A binder for this site has to cover greasy side chains without upsetting the charged ones around them. On a mostly helical face of the vacuolar protein sorting-associated protein 28 homolog from Oxyuridae, leucines and aromatic rings lie among glutamates, lysines and small polar groups, which give up water at a cost.

The target, possibly one domain of the protein: MNGVEVDQSLLQDVRLYENNRERERVDSLSELYAVLKSLECLETLFAGDYINHEEYAGECTKLLRQYKMALRQAQVEKVDEFVAKYQMTCPAALERIREGHPVIVRKKENTPKLIKDVVETFITYIDQLKLNVRAVDDLQPSLNDLYLSISAFPALPDDADSKVKVKKWLDRLNQMSATDEVGEEEARQMTFDIESAYTAFNRFLETH

The starting binder, a 112-residue nanobody: EVQLVESGGGLVQAGGSLRLSCVASGITISGNFMAWYRQPPGNERDWVATIYREPILYADSVKGRFTVSRDNAKNTLYLQMNSLEPEDTATYYCWDLRNAIWGQGTLVTVSS

The predicted pose of the binder on its target:
């Protein structure tokens, strides 16, 4: 191989890369547009009571993950500028993106099902951590489910230790790339905090 | 392998009708977010309609003229286009959210 001279093969590779990158960018912009519109449509269906909260929350969580990937692939820094450029009407989608989670519905009274849901989501997440699950793409959906279940629980203050600790880590995972992994030191701190949140929730149940 | 294949495009006079099909393979369309988009000549892709369940959501520009339906047995998404206008001229694309894939597109030309 003659590495000193620039040959036509190398120049052709540069041209192919530029054409492929432009194609990928156009496709990525179309994908971002489609994800934003899908999220807005999902929010519209939920607001109109055409989809129940449990199913909505699952789909919204998936769309928020797809949004993060689409945003990165499209190399868009500010989604508000994208929305303005393409003259989109997607205010509900933008609100979900800003909050980073599906709409939360607080229940009016404690039921055995609500207690079961919170306990199950705590145990599921803690078990994932104990089984050494570290990929953000695997952890974030489970933590999101936990946050939604504990946030739906009536009479639990927004500043309750159990809620705050779960939210803290959900915000952290939402800042990371889906392909990232949580490091071992961070995972140990997370495990401690989530187990402490579970203990705090159980103490709340004992007094209410 | 996941594939979406659009068909049914063609030349039609203003006021006419066309029915587009999107046949999916490698995925089941039931329970999926599916959508129709269109790309007018020289313009960006634009949203037409989205189906997850009922109701189907439509862009204002096509409401009352276009109807989306799904045949789960045939794994096919349809777009019935009525009262076509020259402004409806575009390449129409089927979109599958789960796999983030587009079909190849089918050209609709509406002449005056």
């Amino acid at each position: 191989m003659n590495g000193v001279e620039v040959d036509q093969s190398l120049l052709q590779d540069v041209r192919l890369y530029e054409n492929n990158r432009e194609r990928e960018r156009v496709d990525s912009l179309s994908e971002l547009y489609a994800v934003l519109k899908s999220l807005e449509c999902l929010e519209t269906l939920f607001a109109g009571d055409y989809i129940n909260h449990e199913e909505y929350a699952g789909e919204c969580t998936k769309l928020l993950r797809q949004y993060k990937m689409a945003l990165r692939q499209a190399q868009v820094e500010k989604v508000d500028e994208f929305v303005a450029k393409y003259q989109m009407t997607c205010p509900a989608a933008l609100e979900r993106i800003r909050e980073g989670h599906p709409v939360i519905v607080r229940k009016k009274e404690n039921t055995p099902k609500l207690i079961k849901d919170v306990v199950e989501t705590f145990i599921t997440y803690i078990d994932q951590l104990k089984l050494n699950v570290r990929a953000v793409d695997d952890l974030q959906p489970s933590l999101n489910d936990l946050y939604l279940s504990i946030s739906a629980f009536p009479a639990l203050p927004d500043d309750a230790d159990s809620k705050v600790k779960v939210k803290k880590w959900l915000d952290r995972l939402n800042q990371m790339s889906a392909t990232d992994e949580v490091g071992e030191e961070e995972a140990r701190q997370m495990t401690f905090d989530i187990e402490s949140a579970y203990t705090a929730f159980n103490r709340f149940l004992e007094t209410h | 392998e996941v594939q979406l294949v659009e068909s049914g495009g063609g030349l039609v006079q203003a006021g006419g009708s066309l029915r587009l099909s999107c046949v999916a393979s490698g995925i089941t369309i039931s329970g999926n977010f599916m959508a129709w988009y269109r790309q007018p000549p020289g313009n960006e892709r634009d949203w037409v309609a989205t189906i997850y369940r009922e109701p189907i959501l439509y862009a204002d520009s096509v409401k009352g003229r276009f109807t989306v339906s799904r045949d789960n047995a045939k794994n096919t998404l349809y777009l019935q286009m009525n009262s076509l206008e020259p402004e409806d001229t575009a390449t129409y694309y089927c979109w599958d959210l789960r796999n983030a894939i587009w079909g190849q597109g089918t050209l609709v030309t509406v002449s005056s």

All structures and binding effects here were computed, not measured, and the predictions may be mistaken. Residues are numbered sequentially along each chain, not by an antibody scheme. Each step was made on the best design so far, called the parent sequence, and compared with it.

## Step 1: Glu54Ile

The predicted effect of Glu54Ile, in the binder's CDR2 loop, was negative. The glutamate had only grazed the target's Leu45 and Tyr50, and isoleucine found no lasting partner. Elsewhere, binder Leu97 lost its packing against target Gln66. The added hydrophobic surface apparently had nothing to cover.

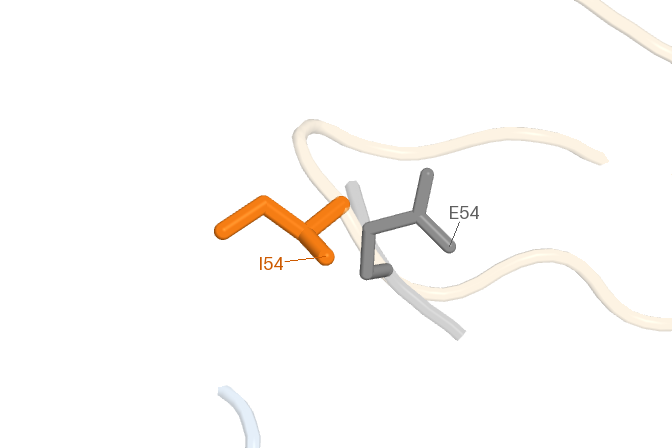
Glu54Ile, with the old side chain in gray and the new in orange; target residues, blue in the close-ups, are too distant to appear here. Only one of the repeated predictions is pictured each time, with dashes for its possible hydrogen bonds; the discussion ignores those that don't recur across predictions.

## Step 2: Tyr52Gly

With Tyr52Gly, also in CDR2, the modelled interface deteriorated sharply. Tyrosine had rested against the target's Leu45 and Ile51 while hydrogen-bonding to Glu55. Glycine has no side chain for either job, and the variant could not be placed reliably on the target.

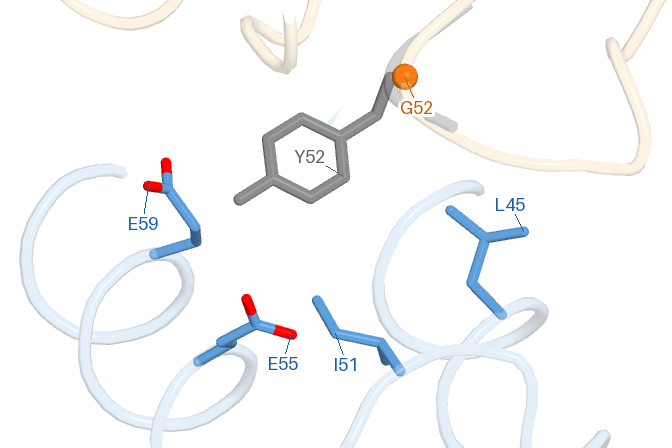
Tyr52Gly beside target Leu45, Ile51, Glu55 and Glu59.

## Step 3: Trp95Lys

Trp95Lys, in CDR3, was expected to give a much weaker binder. The broad tryptophan ring had lain over the target's small Ala34, and no trustworthy binding arrangement emerged with lysine. A flexible, charged chain is probably a poor cover for that spot.

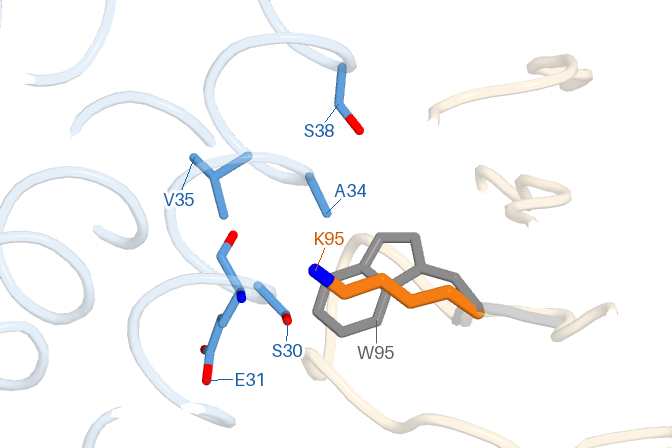
Trp95Lys laid onto the parent's pose, near target Glu31, Ala34, Val35 and Ser38.

## Step 4: Leu97Asp

For Leu97Asp in CDR3, the predicted effect was strongly negative. Leucine had touched the target's Leu63 and Gln66, and its backbone had hydrogen-bonded to Gln66. The aspartate variant's position on the target was uncertain, perhaps because a carboxylate is costly to bury beside a leucine.

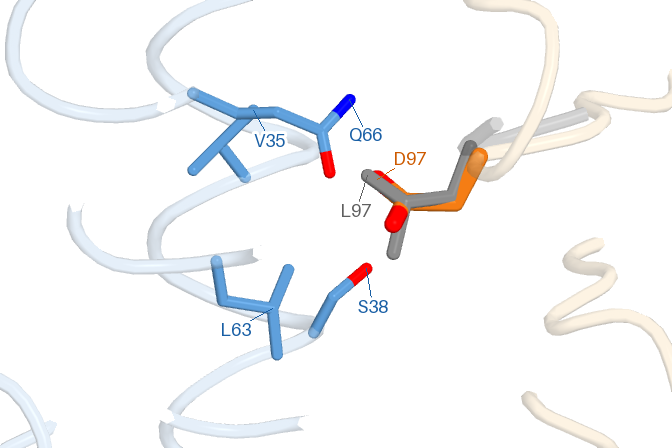
Leu97Asp laid onto the parent's pose, near target Leu63 and Gln66.

## Step 5: Leu97Ser

The modelled interface improved with Leu97Ser. Serine gave up leucine's packing but kept the backbone hydrogen bond to target Gln66. Meanwhile, binder Trp95 gained a hydrogen bond to the target's Glu31 and contact with Ser38. A small, neutral residue may have let the loop settle more favorably. This design became the parent sequence.

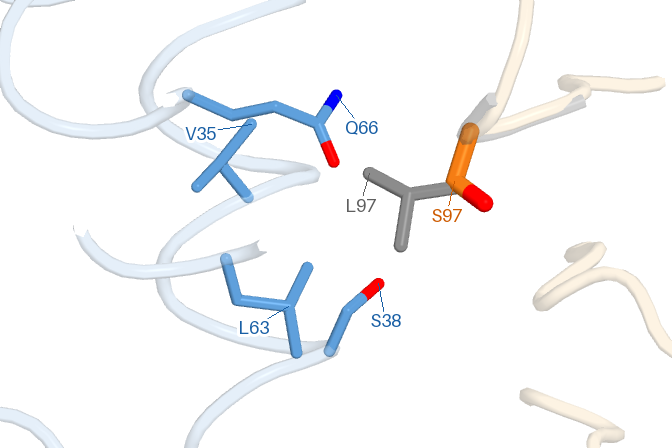
Leu97Ser among target Val35, Ser38, Leu63 and Gln66.

## Step 6: Phe33Gly and Thr50Ala

Phe33Gly in CDR1 and Thr50Ala in CDR2 together had a large negative predicted effect. Phenylalanine had covered the target's Ser38, Leu42 and Leu63, while threonine sat against Cys41. With both trimmed, no convincing complex formed in the model. Lost packing is a likely cause, though the blame cannot be divided.

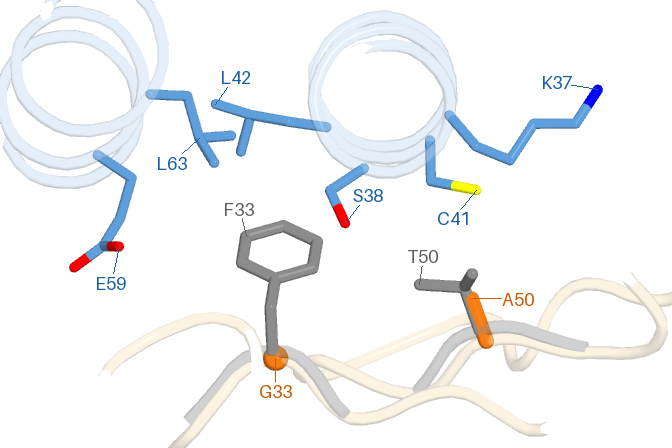
Phe33Gly and Thr50Ala laid onto the parent's pose, near target Ser38, Cys41, Leu42 and Leu63.

## Step 7: Thr50His and Tyr52Arg

Pairing Thr50His with Tyr52Arg made the modelled interface deteriorate badly. Histidine kept contact with target Cys41, reached Lys37 and hydrogen-bonded to Ser38. Arginine formed a salt bridge with Glu55 and still touched Ile51, but lacked tyrosine's packing against Leu45, Glu55 and Glu59. Binder Trp95 also lost its links to Glu31 and Ser38. The new polar contacts seemingly could not repay those losses.

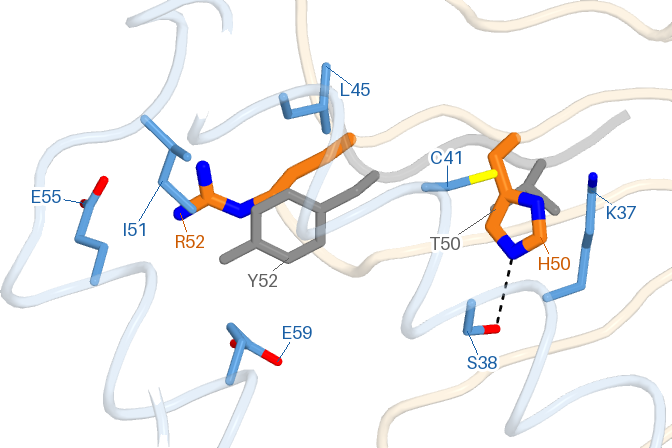
Thr50His and Tyr52Arg with target Lys37, Ser38, Cys41, Ile51 and Glu55.

## Step 8: Tyr52Arg and Ser97Arg

A design carrying Tyr52Arg and Ser97Arg was expected to be a far weaker binder. It had no dependable pose, so the new contacts could not be read. The pair removed the ring beside target Leu45 and Ile51 and put a long cation where serine had bonded through its backbone to Gln66. Either could have hurt.

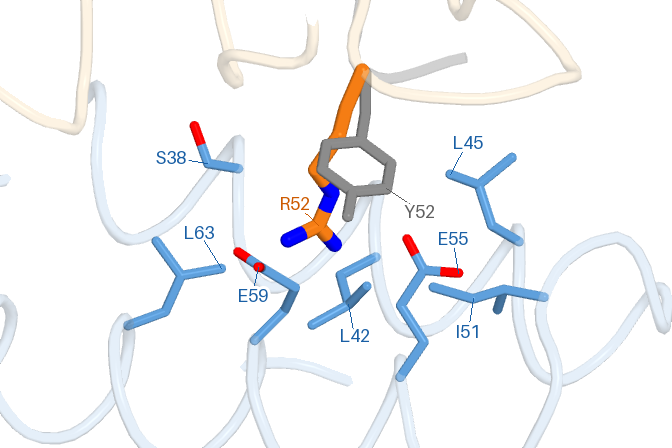
Tyr52Arg laid onto the parent's pose, near target Leu45, Ile51, Glu55 and Glu59.

## Step 9: Tyr52Lys and Glu54Leu

Tyr52Lys with Glu54Leu had a negative predicted effect. Lysine made salt bridges to the target's Glu55 and Glu59 but left Leu45 and Ile51, while leucine, like the glutamate before it, merely brushed Tyr50. Binder Phe33 picked up contact with Leu45, and Trp95 lost its hydrogen bond to Glu31. Charge pairing again appeared to be a poor trade for the ring, although the second change clouded the comparison.

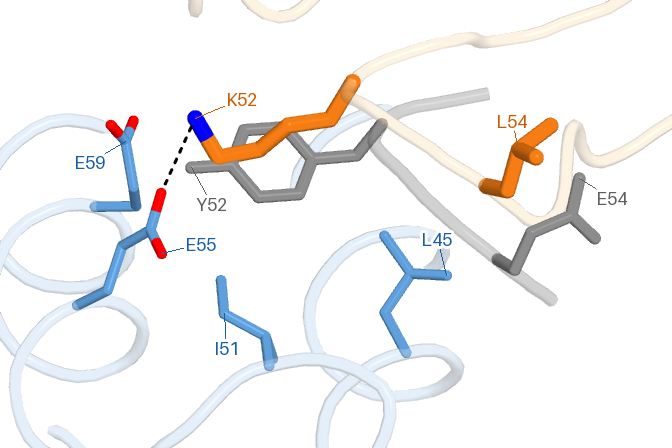
Tyr52Lys and Glu54Leu near target Leu45, Ile51, Glu55 and Glu59.

## Step 10: Pro55Ala

Pro55Ala, in CDR2, left the predicted binding essentially unchanged. Proline had touched the target's Leu45 and Tyr50, and alanine kept only Tyr50. Binder Asp46 gained a hydrogen bond to target Tyr33, while Tyr52 and Trp95 lost theirs to Glu55 and Glu31. These shifts do not readily explain the neutral result, and the parent sequence kept its proline.

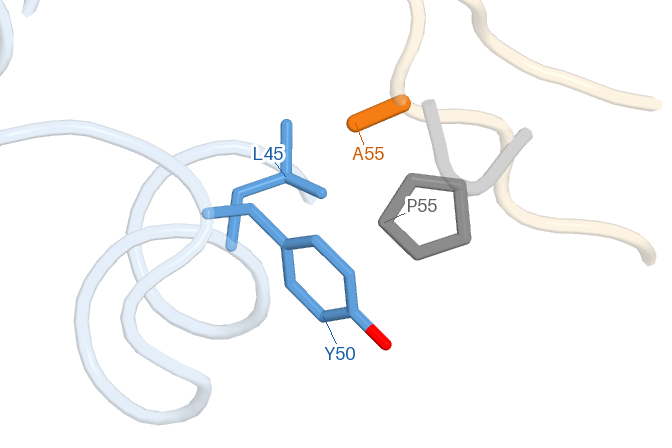
Pro55Ala next to target Leu45 and Tyr50.

## Step 11: Arg98Ser

Arg98Ser, in CDR3, was expected to make a stronger binder. Arginine had no steady partner in the parent sequence, and in the starting design it had sat near the like-charged target Lys62. Serine hydrogen-bonded to the target's Glu59 and, through its backbone, to Gln66. Binder Trp95 and Asp46 gained hydrogen bonds to target Ser38 and Tyr33, though Tyr52 lost some packing. Shedding an unpaired charge plausibly helped, and the change was carried forward.

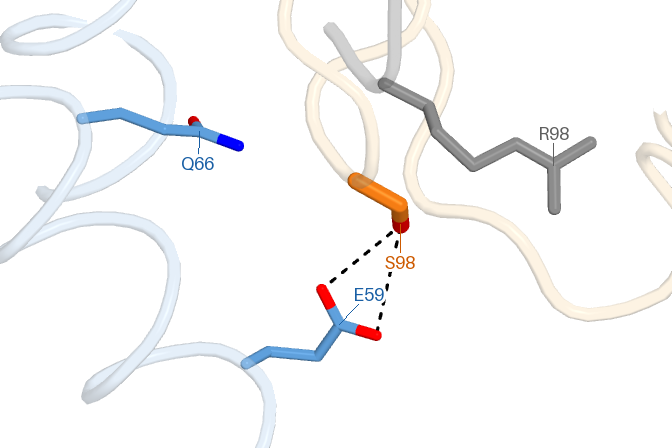
Arg98Ser with target Glu59 and Gln66.

## Step 12: Glu54Gln and Leu57Phe

With Glu54Gln and Leu57Phe, both in CDR2, the modelled interface improved. Glutamine stayed at the fringe, just skimming the target's Leu45 and Tyr50. Phenylalanine covered Cys41, Thr44 and Leu45, as leucine had. Binder Tyr52 regained its packing against Leu45, Glu55 and Glu59, while Phe33, Glu44 and Arg45 each lost some contact. The larger ring or the removed charge may have helped, but neither was tested alone. Both entered the parent sequence.

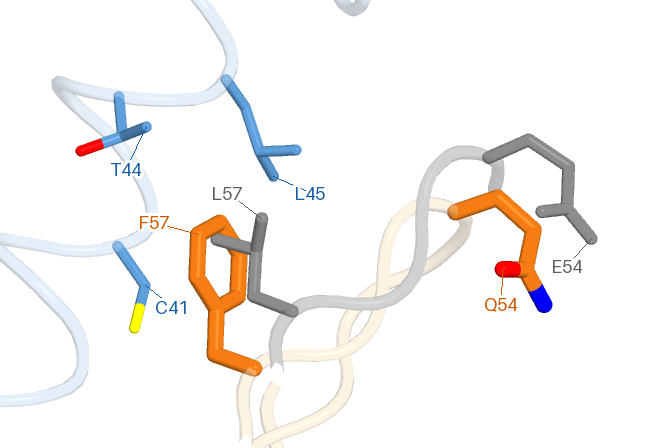
Glu54Gln and Leu57Phe near target Cys41, Thr44 and Leu45.

## Step 13: Phe33Asn

The predicted effect of Phe33Asn was negative. Asparagine exchanged the ring's contacts with target Ser38, Leu42 and Leu63 for a hydrogen bond to Glu59, and the binder shifted. Its Tyr52 moved onto Leu42, losing Ile51 and the hydrogen bond to Glu55, and its Arg45 lost a salt bridge to target Asp27. This suggested that the phenylalanine helped hold the whole binder in register.

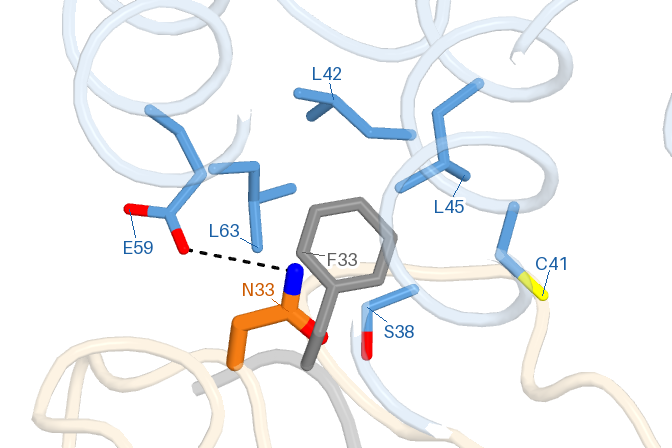
Phe33Asn among target Ser38, Leu42, Glu59 and Leu63.

## Step 14: Phe33Ile and Ser97Lys

Combining Phe33Ile and Ser97Lys caused the modelled interface to deteriorate severely. The binder moved, taking isoleucine to target Val103, away from phenylalanine's old partners. In place of serine's backbone bond to Gln66, lysine formed a salt bridge with target Asp49 and a hydrogen bond to the backbone of Phe46. These contacts belonged to a different, poorer pose, which could not be pinned on either change.

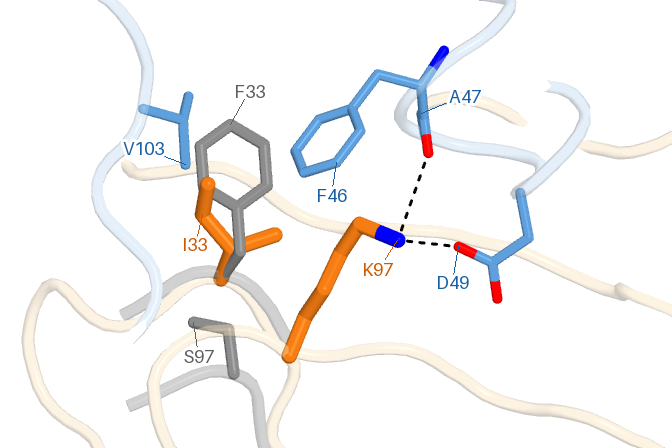
Phe33Ile and Ser97Lys, with the old binder laid onto the new pose, near target Phe46, Asp49 and Val103.

## Step 15: Ser97Val and Ser98His

The Ser97Val and Ser98His variant was expected to be a weaker binder. Valine kept the backbone bond to target Gln66 and added contact with Ser38 and Leu63. Ser98 had by now only grazed Gln66, whereas histidine hydrogen-bonded to Glu59 and leaned on Lys62. However, binder Phe33 lost Leu63, and Trp95 lost Val35 and its hydrogen bond to Glu31. The added bulk may have displaced these more useful neighbors.

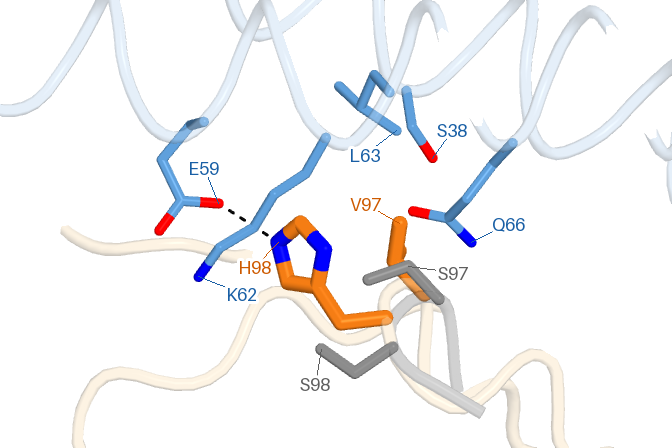
Ser97Val and Ser98His with target Ser38, Glu59, Lys62, Leu63 and Gln66.

## Step 16: Tyr52Asn and Ala100Lys

For Tyr52Asn together with Ala100Lys in CDR3, the predicted effect was negative. Asparagine scarcely reached target Leu45 and lost tyrosine's other partners, while binder Arg53 moved against Leu45 and Ile51. Lysine lay against target Glu31, which alanine had only brushed, but formed no salt bridge. The missing ring was the likelier cause, though this step alone could not show it.

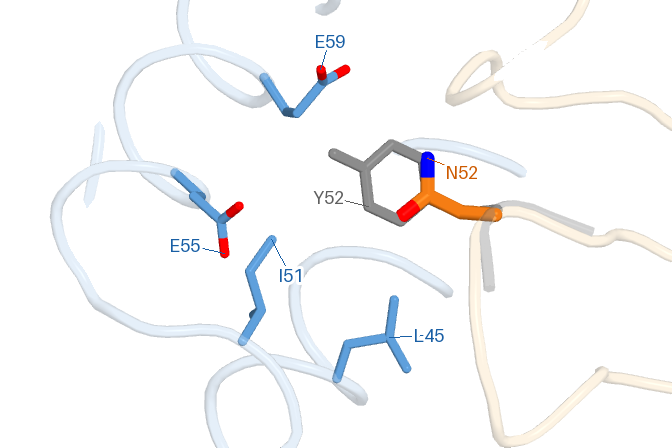
Tyr52Asn near target Leu45, Ile51, Glu55 and Glu59.

## Step 17: Tyr52Ser

On its own, Tyr52Ser made the modelled interface deteriorate. Serine kept only faint contact with target Leu45, and binder Arg53 again leaned onto Leu45 and Ile51 without making up the loss. Serine has a hydroxyl too, but apparently needs what tyrosine adds: a ring to cover these residues and carry that hydroxyl to Glu55.

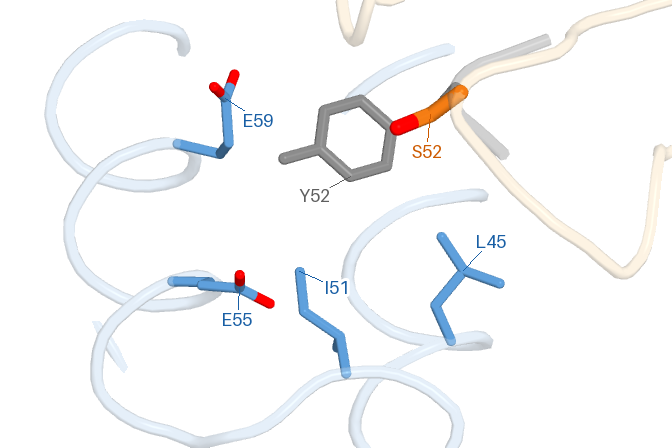
Tyr52Ser near target Leu45, Ile51, Glu55 and Glu59.

## What this target wants

The best design came from step 12 and carried Glu54Gln, Leu57Phe, Leu97Ser and Arg98Ser. Its interface was modelled with confidence, and it was expected to be a much stronger binder than the starting design.

Its sequence: EVQLVESGGGLVQAGGSLRLSCVASGITISGNFMAWYRQPPGNERDWVATIYRQPIFYADSVKGRFTVSRDNAKNTLYLQMNSLEPEDTATYYCWDSSNAIWGQGTLVTVSS

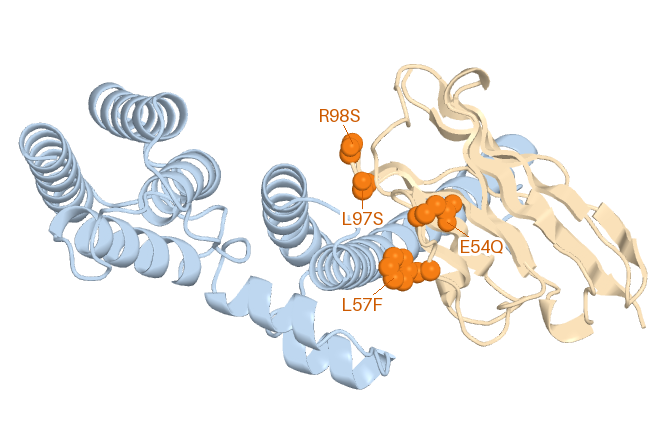
The final complex, with the target in pale blue, the binder in pale orange and the changed side chains as orange spheres.

The predictions favored aromatic side chains at the binder's main contact points: Phe33 over target Leu42 and Leu63, Tyr52 across Leu45 and Ile51 with a hydrogen bond to Glu55, and Trp95 over Ala34 and Val35 with one to Glu31. Every variant that replaced one of these fared worse. Binder Thr50 and Phe57 covered target Cys41, although the benefit of Phe57 was never separated from that of Gln54.

The framework contributed too, though it was never varied. Its Tyr37, Trp47 and Trp102 lay along the target helix that carries Tyr33 and Ala34. Salt bridges from binder Arg45 to target Asp27 and from binder Arg53 to target Glu55 flanked the packing.

At binder positions 97 and 98, the predictions favored small, neutral serines, with the backbone of 97 bonded to target Gln66. They argued against charge at 97, extra bulk across that pair, and a hydrophobic side chain at the peripheral position 54. Above all, they argued against giving up a well-seated ring for a new salt bridge or hydrogen bond.